# Minibinder mutations against a bacterial Cupin 2 conserved barrel domain-containing protein

Target, a Cupin 2 conserved barrel domain-containing protein: MAKMKYSKYFLHELPEEQRKKGFGRMPSMVAYTDNDIIEGSKYFSVMLMGEEATKGPGHGPHIHQDPELLVALGTDPSNPRDLGADMEMCMGPEMESHIITESTMIWVPAKFVHAPFRILKVRRPFLFIQCQYAPKLTETALKKLVSEELRDKMIFINADGKQKE

Starting minibinder: GEVIFLEDPSGAVLQIAPSESTGLVYILLLKDEGDGNMEEAALYKIAKKDKEANIKALESVKKYLSEETFQEALEFLESILSQ

Here is the predicted structure of the unmutated complex.
């Protein structure tokens, strides 16, 4: 059977490696791409955040090599501005806490410290979208920004951005 | 609060911010490992009222910075310490 000419531009399935991946306890990864999945694309993920996400340990302070756009989107069709959740994002090396209860876009400059990131309450599942302006995810964990006690209670990730050949 | 974010020509990144809630000034230096990956080269968390210790901490990372970057960071740090 002939393949459709432009099928290579469509990603209809979640890549197997990304199924059930996530920081802490998350209900599901909804969509994922990077340059290894679709040539020319940037790191881009969409997660559906449900109540189970409140039981996860939280994502500790870190940076990325490239700028990042984060989006939290409410899913109430009658009021999409309501996030349906309480989400905490900390910004800067001083970890300035921002409690987010509305659909919100967050700009993270390249190499700028952000997190801890936690989901505090969920009344309606919401979408959390992460786009790094890079072909692959990079991340450098900054464990010393939090107390030793908290380090064991948080997730820390290191990712070097190496592409598959 | 206020924050300064400086990227040095060497690729080093310096971030300095006071926190009203903790009373500390955070001084973070990241260095480029030569491939674009960053490494934490220094982190200081010093009470804002300890002006001498904060200045000494910034001076300790001067070796990673151009003179221009260091002076801009020093001006910012002195400004927040005088508040």
């Amino acid at each position: 059977m002939a393949k459709m000419k432009y099928s290579k531009y469509f990603l209809h399935e979640l890549p197997e490696e990304q199924r059930k991946k996530g920081f802490g306890r998350m209900p599901s990864m909804v969509a994922y791409t990077d340059n290894d999945i679709i040539e020319g694309s940037k790191y881009f993920s969409v997660m559906l955040m449900g109540e189970e996400a409140t039981k996860g340990p939280g994502h500790g302070p870190h940076i990325h090599q490239d700028p990042e756009l984060l989006v939290a989107l409410g899913t109430d069709p009658s009021n999409p501005r309501d996030l349906g959740a309480d989400m905490e994002m900390c910004m800067g090396p001083e970890m300035e806490s921002h409690i987010i209860t509305e659909s919100t876009m967050i700009w993270v400059p390249a190499k700028f410290v952000h997190a801890p990131f936690r989901i505090l309450k969920v009344r309606r599942p919401f979408l959390f979208i992460q786009c790094q302006y890079a072909p692959k995810l990079t991340e450098t964990a900054l464990k010393k920004l939090v107390s030793e006690e908290l380090r064991d209670k948080m997730i820390f990730i290191n990712a070097d951005g190496k592409q598959k050949e | 609060g206020e924050v300064i974010f400086l990227e040095d020509p060497s690729g080093a990144v310096l971030q300095i911010a006071p926190s009203e809630s903790t009373g500390l000034v955070y001084i973070l230096l990241l260095k480029d490992e030569g491939d674009g990956n960053m490494e934490e080269a220094a982190l200081y968390k010093i009470a804002k009222k300890d002006k001498e210790a904060n200045i000494k901490a910034l001076e300790s990372v001067k070796k990673y910075l151009s003179e221009e970057t260091f002076q801009e960071a020093l001006e910012f740090l002195e400004s927040i310490l005088s508040q």

All structures and effects here come from computed predictions, and none is measured.

Step 1. G36N probably leaves the binder holding the target more tightly. Binder Gly36, in a loop, offers only a backbone hydrogen bond to target Gln65. Asn36 rests against target Gln65 and Thr138 and hydrogen-bonds to the Asp160 backbone. This longer reach seems to outweigh a lost bond between binder Asn37 and target Gln65. The variant becomes the incumbent, the design on which further mutations are made.

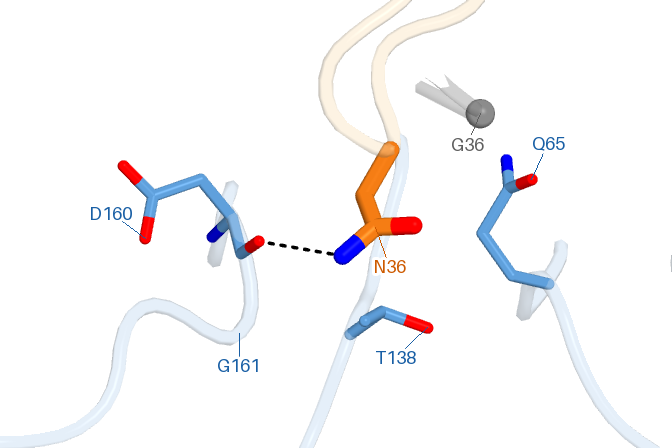
G36N near target Gln65, Thr138 and Asp160, with the old residue gray, the new one orange and target residues blue. Only one of the repeated predictions is pictured each time, with dashes for its possible hydrogen bonds; the discussion ignores those that don't recur across predictions.

Step 2. In the model, A17K makes the binder far less sticky toward the target. Binder Ala17, on the second strand, lies against target Glu94. Lysine might seem a natural partner for that acid, but no reliable complex emerges, perhaps because a long side chain has no room here. Ala17 stays.

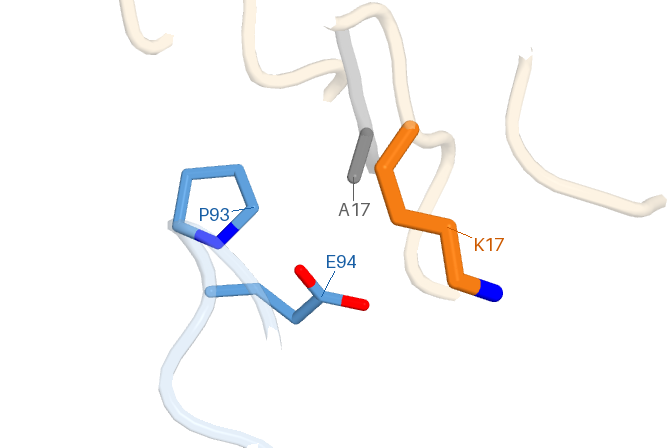
A17K beside target Pro93 and Glu94.

Step 3. With F5Y/A17V, predicted binding drops sharply. In the incumbent, first-strand Phe5 touches target Lys111 and Phe112, while binder Ala17 meets target Glu94. The variant cannot be placed with confidence and is discarded. The added hydroxyl, the branched valine or both could be responsible.

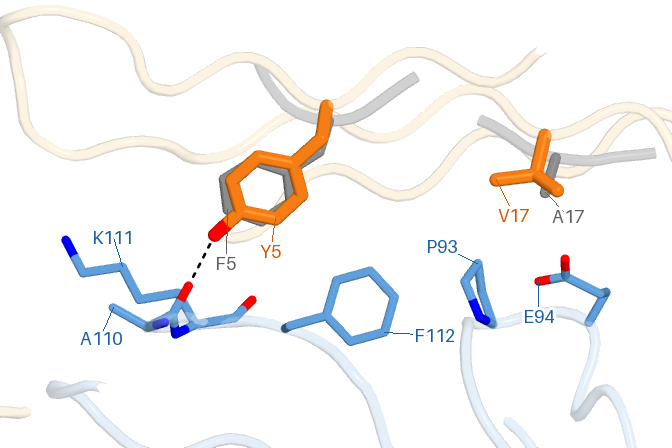
F5Y/A17V with target Pro93, Glu94, Lys111 and Phe112.

Step 4. In the computed comparison, E7R/E40K binds much less favorably than the incumbent. Binder Glu7, on the first strand, forms a salt bridge with target Lys111, and binder Glu40, on the fourth, lies against target Leu142 and Lys144. The variant has no dependable binding geometry. Both mutations put a positive charge near a target lysine, so repulsion is plausible at either site. Both glutamates remain.

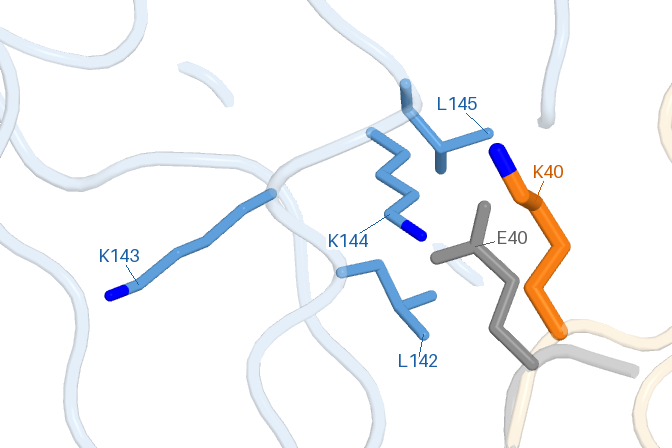
E40K with target Leu142, Lys143, Lys144 and Leu145.

Step 5. The predicted effect of K45L on binding is unfavorable. Binder Lys45, on the fourth strand, hydrogen-bonds to the backbone of target Lys144 and Leu145 and also leans on the latter. Leucine has no side-chain donor and finds no lasting contact, which probably explains the decline. Binder Gln15 also loses its bond to the target Val113 backbone. Lys45 is kept.

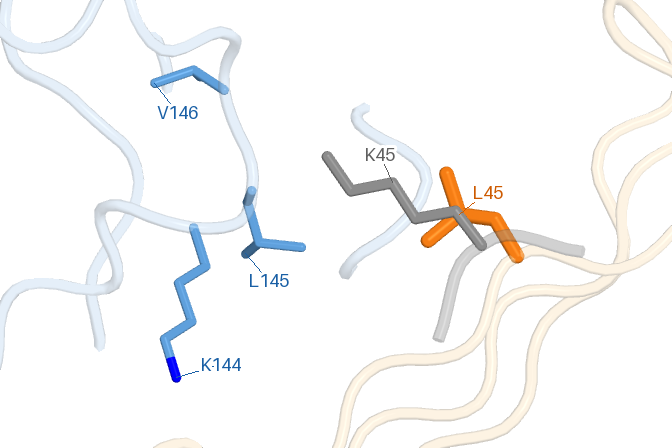
K45L near target Lys144, Leu145 and Val146.

Step 6. E40R is expected to leave the binder holding on far less tightly. Binder Glu40 sits against target Leu142 and Lys144, whereas the arginine variant yields no trustworthy arrangement and is dropped. With binder Glu7 untouched, this suggests that a positive side chain near target Lys144 is harmful by itself.

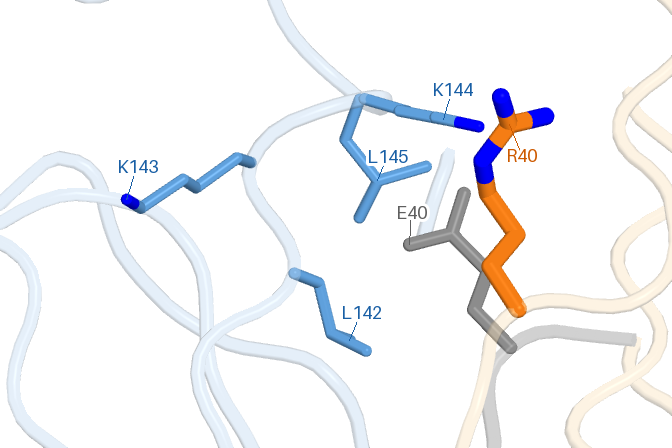
E40R alongside target Leu142 through Leu145.

Step 7. As modelled, L30F renders the binder much less sticky. Binder Leu30, on the third strand, meets target Ile63. Phenylalanine keeps that contact and reaches target Leu142, but binder Asn36 parts from target Thr138, and binder Met38 from target Lys111. The ring suits a hydrophobic patch chemically, yet its bulk may displace its neighbors. Leu30 stays.

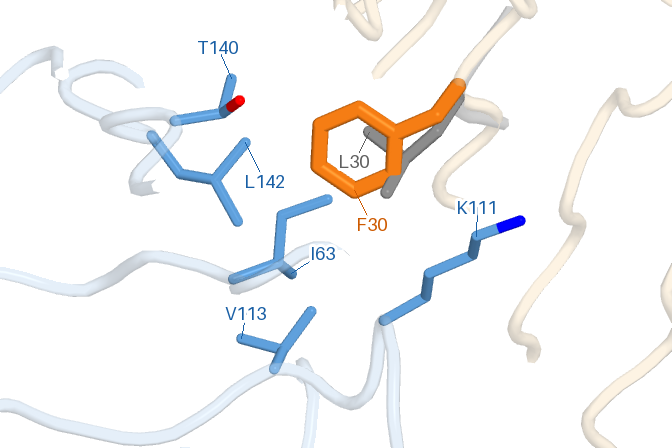
L30F among target Ile63, Lys111, Val113, Thr140 and Leu142.

Step 8. For E7G/Y26W, computed binding goes down. Binder Tyr26, on the third strand, covers target Pro93 and Glu94, and tryptophan extends that coverage to Met95 and Leu145. Glycine, however, gives up the salt bridge to target Lys111. Binder Gln15 and Lys45 also lose bonds to the target backbone at Val113 and Leu145, respectively. The losses may outweigh the broader packing, but neither mutation can be blamed alone. Neither is kept.

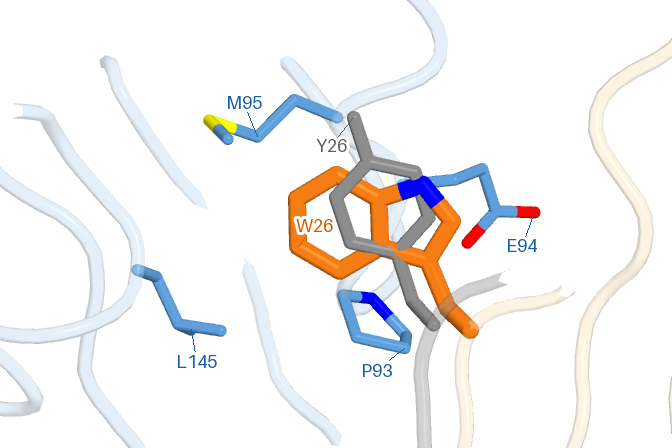
Y26W with target Pro93, Glu94, Met95 and Leu145.

Step 9. In the modelled complex, L30A binds far less favorably than the incumbent. Alanine hardly reaches target Ile63, the partner of binder Leu30, and binder Asn36 loses target Thr138. New contacts, from binder Glu7 to target Lys111 and from binder Gln15 and Leu28 to target Val113, do not compensate. With both larger and smaller replacements faring badly, the site appears to suit the size of leucine, which remains.

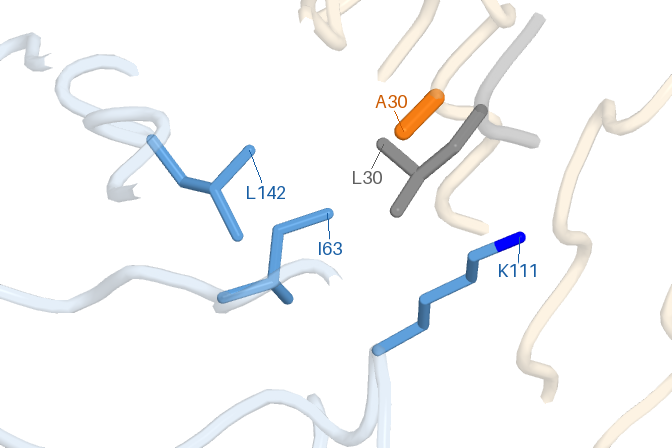
L30A near target Ile63, Lys111 and Leu142.

Step 10. The prediction for N36F is strongly unfavorable. In the binder loop, phenylalanine touches target Gln65, Thr138 and Asp160 but cannot make asparagine's hydrogen bond to the Asp160 backbone. Binder Gln15 loses its bond to target Val113, while binder Ser19 and Glu40 leave target Glu94 and Leu142, respectively. A large nonpolar ring seems ill suited to this polar patch, and Asn36 is retained.

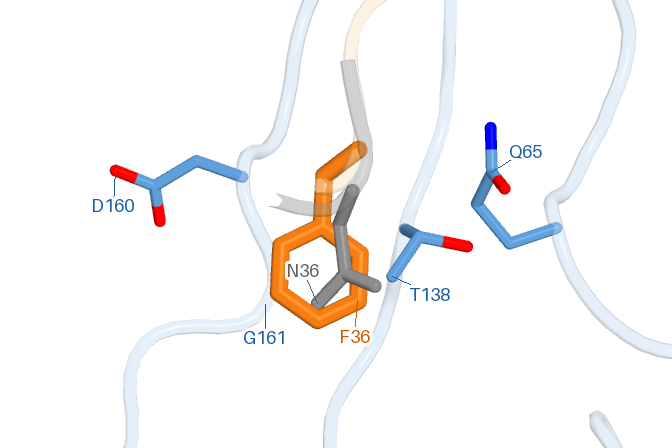
N36F with target Gln65, Thr138, Asp160 and Gly161.

Step 11. Y26R/E40W is predicted to loosen binding greatly. It replaces the binder's ring over target Pro93 and Glu94 with a flexible cation, and its acid beside target Leu142 and Lys144 with a bulky ring. No credible placement results, so contacts cannot show which change matters. The incumbent stands.

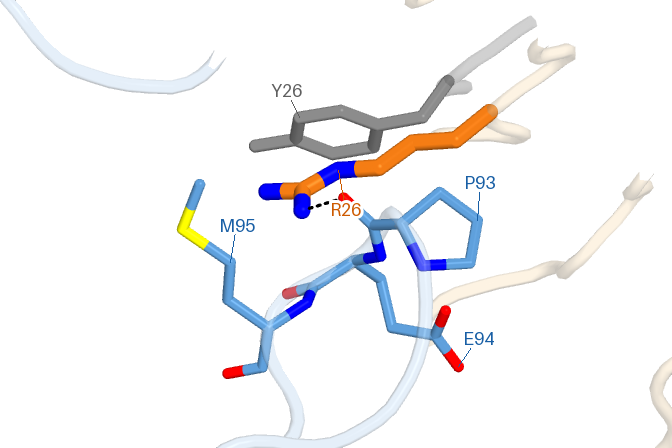
Y26R beside target Pro93, Glu94 and Met95.

Step 12. In the model, M38Q makes the binder less sticky. Binder Met38, on the fourth strand, spans target Ile63 and Lys111. Glutamine keeps the first contact, loses the second and hydrogen-bonds to target Gln65, as the backbone of binder Asn36 now does too. Binder Gln15 and Lys45 lose their respective bonds to target Val113 and Leu145. The new polar contacts apparently cannot replace methionine's nonpolar fit, and Met38 stays.

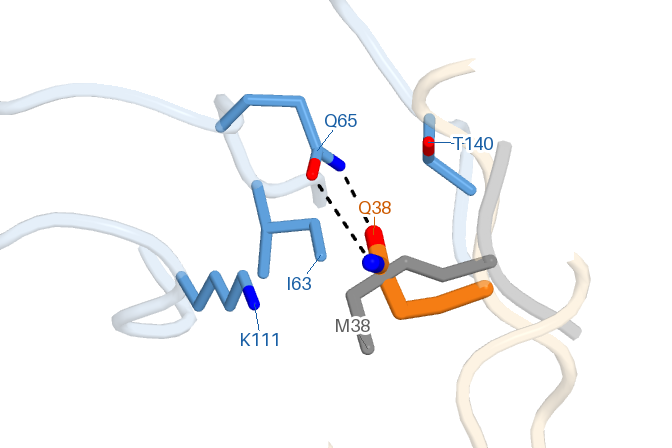
M38Q among target Ile63, Gln65, Lys111 and Thr140.

Step 13. With N36T, predicted binding falls. Threonine preserves the loop's bond to the target Asp160 backbone and bonds through its own backbone to target Gln65. However, asparagine's packing against target Gln65 and Thr138 disappears, and binder Glu40 leaves target Leu142. Shape thus seems to matter here alongside hydrogen bonding. Asn36 is kept.

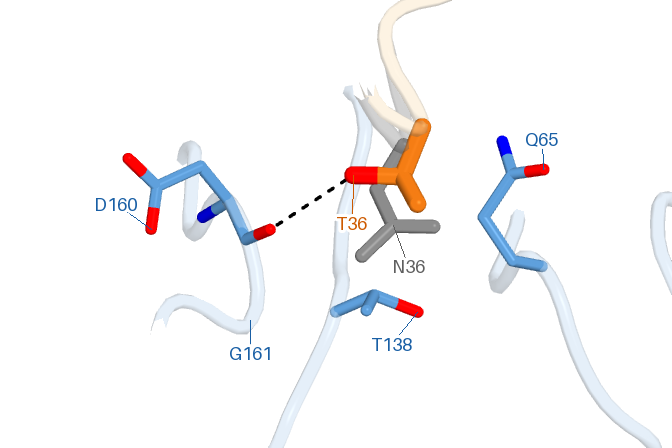
N36T near target Gln65, Thr138, Asp160 and Gly161.

Step 14. In the computed complex, F5Q binds more favorably than the incumbent. Binder Phe5 lies against target Lys111 and Phe112. Glutamine keeps the latter contact and adds a hydrogen bond to the target Ala110 backbone, a likely source of the gain. Binder Gln15, Leu30 and Asn36 also settle against target Phe112, Leu142 and Asp160, respectively, although Gln15 loses its bond to target Val113. F5Q is carried forward with G36N.

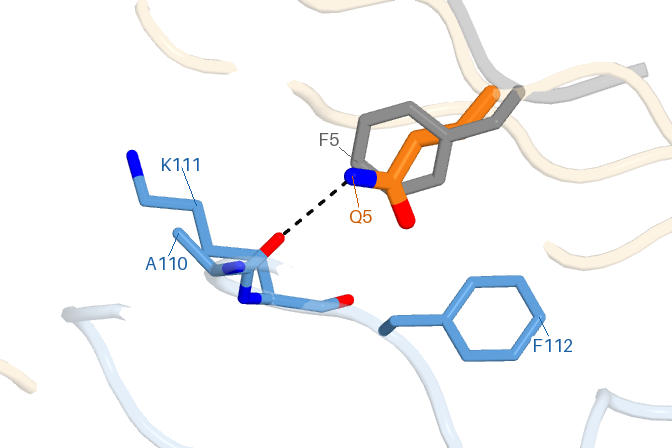
F5Q with target Ala110, Lys111 and Phe112.

Step 15. The computed verdict on M38T is unfavorable. Threonine touches target Ile63 and Thr140 and hydrogen-bonds to Gln65, but lacks methionine's reach to target Lys111. Binder Asn36 stops packing against target Asp160, and binder Glu40 loses its bonds to the target backbone at Lys143 and Lys144. As with glutamine, a polar substitute seems a poor trade, and Met38 remains.

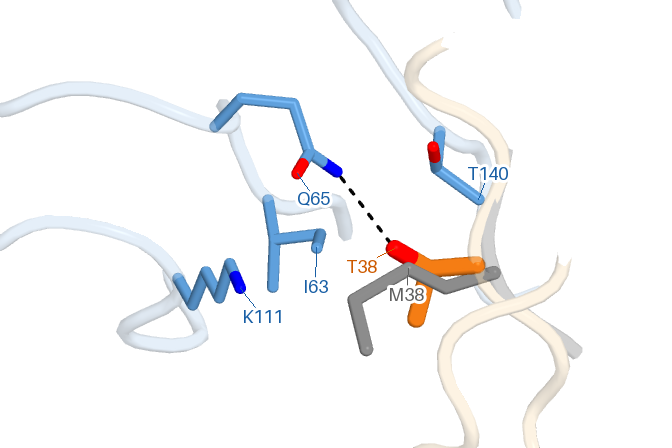
M38T among target Ile63, Gln65, Lys111 and Thr140.

Step 16. P18S/L43Y is expected to leave the binder gripping the target much more tightly. Binder position 18, on the second strand, only grazes target Glu94 as either proline or serine. On the fourth strand, Leu43 touches target Leu145, and tyrosine keeps this contact while lying against target Pro93 and hydrogen-bonding to its backbone. Binder Val3 gains target Phe112 and binder Leu28 gains target Val113 and Leu145, though binder Asn36 no longer packs against target Asp160. The contacts point toward tyrosine, but removing a strand proline could also help, and the two are not tested separately. Both join the incumbent.

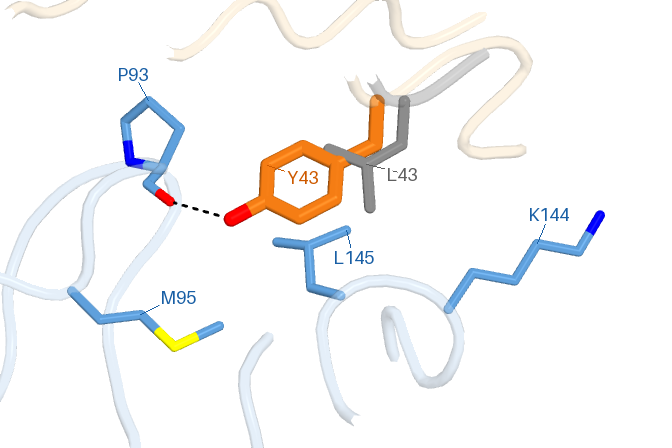
L43Y with target Pro93, Met95, Lys144 and Leu145.

Step 17. As modelled, E40F leaves the binder about as sticky as before. Binder Glu40 now touches target Leu142, Lys144 and Leu145 and bonds to the backbone of Lys143 and Lys144. Phenylalanine retains only packing against target Lys144 and Leu145. Its nonpolar surface may offset the lost bonds, so an acid does not appear essential. With no clear gain, Glu40 stays.

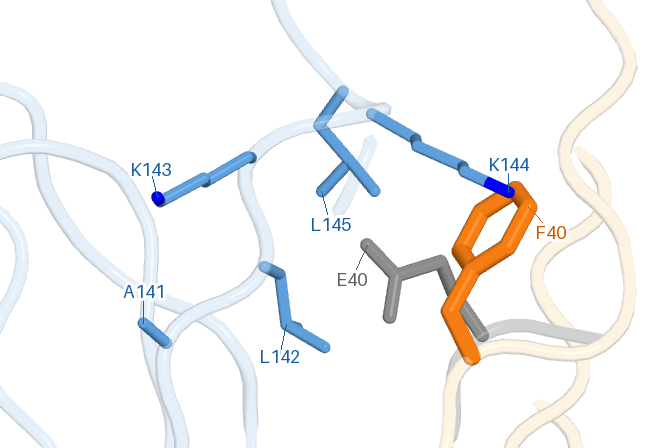
E40F alongside target Ala141 through Leu145.

Step 18. For A17L/Y26R, predicted binding falls steeply. In the incumbent, Ala17 and Tyr26 both meet target Pro93, and the tyrosine also covers target Glu94. The variant has no reliable bound arrangement and is set aside. Crowding at binder position 17 and loss of the ring at 26 would each fit earlier steps, but cannot be separated here.

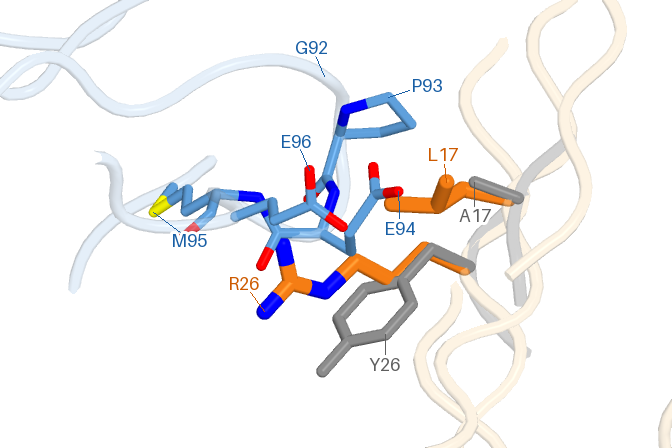
A17L/Y26R laid onto the earlier design's pose, near target Gly92 through Glu96.

The best design carries F5Q/P18S/G36N/L43Y. Its interface is confidently modelled, and it is predicted to bind far better than the starting design.

Final minibinder: GEVIQLEDPSGAVLQIASSESTGLVYILLLKDEGDNNMEEAAYYKIAKKDKEANIKALESVKKYLSEETFQEALEFLESILSQ

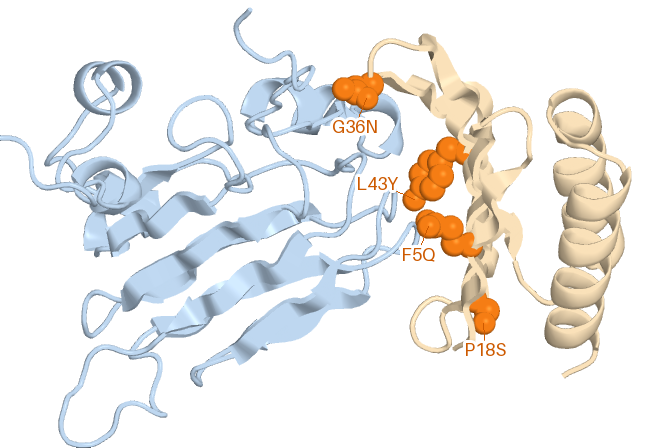
The whole final complex, with the target pale blue, the binder pale orange and side chains that differ from the start as orange spheres.

The predictions favor a binder that combines closely fitted nonpolar packing with hydrogen bonds to the target's backbone. Binder Gln5 bonds to target Ala110, binder Gln15 to target Lys111 and Val113, binder Asn36 to target Asp160, and binder Tyr43, introduced together with Ser18, to target Pro93. Against target Ile63, the preferred binder residues are a medium-sized leucine at 30 and a long, nonpolar methionine at 38. Around target Pro93, the best design keeps a small Ala17, a hydrophobic Leu28 and an aromatic Tyr26, while its acidic Glu7 pairs with target Lys111. Binder position 40 accepts glutamate or phenylalanine.

On the binder, the predictions disfavor a positive charge at 40, phenylalanine or alanine at 30, polar replacements at 38, phenylalanine or threonine at 36, and leucine at 45. Larger residues at 17, arginine at 26 and loss of Glu7 also look risky, although only A17K among these is tested alone. Extra contacts are no guarantee of better predicted binding, especially when they cost existing ones elsewhere.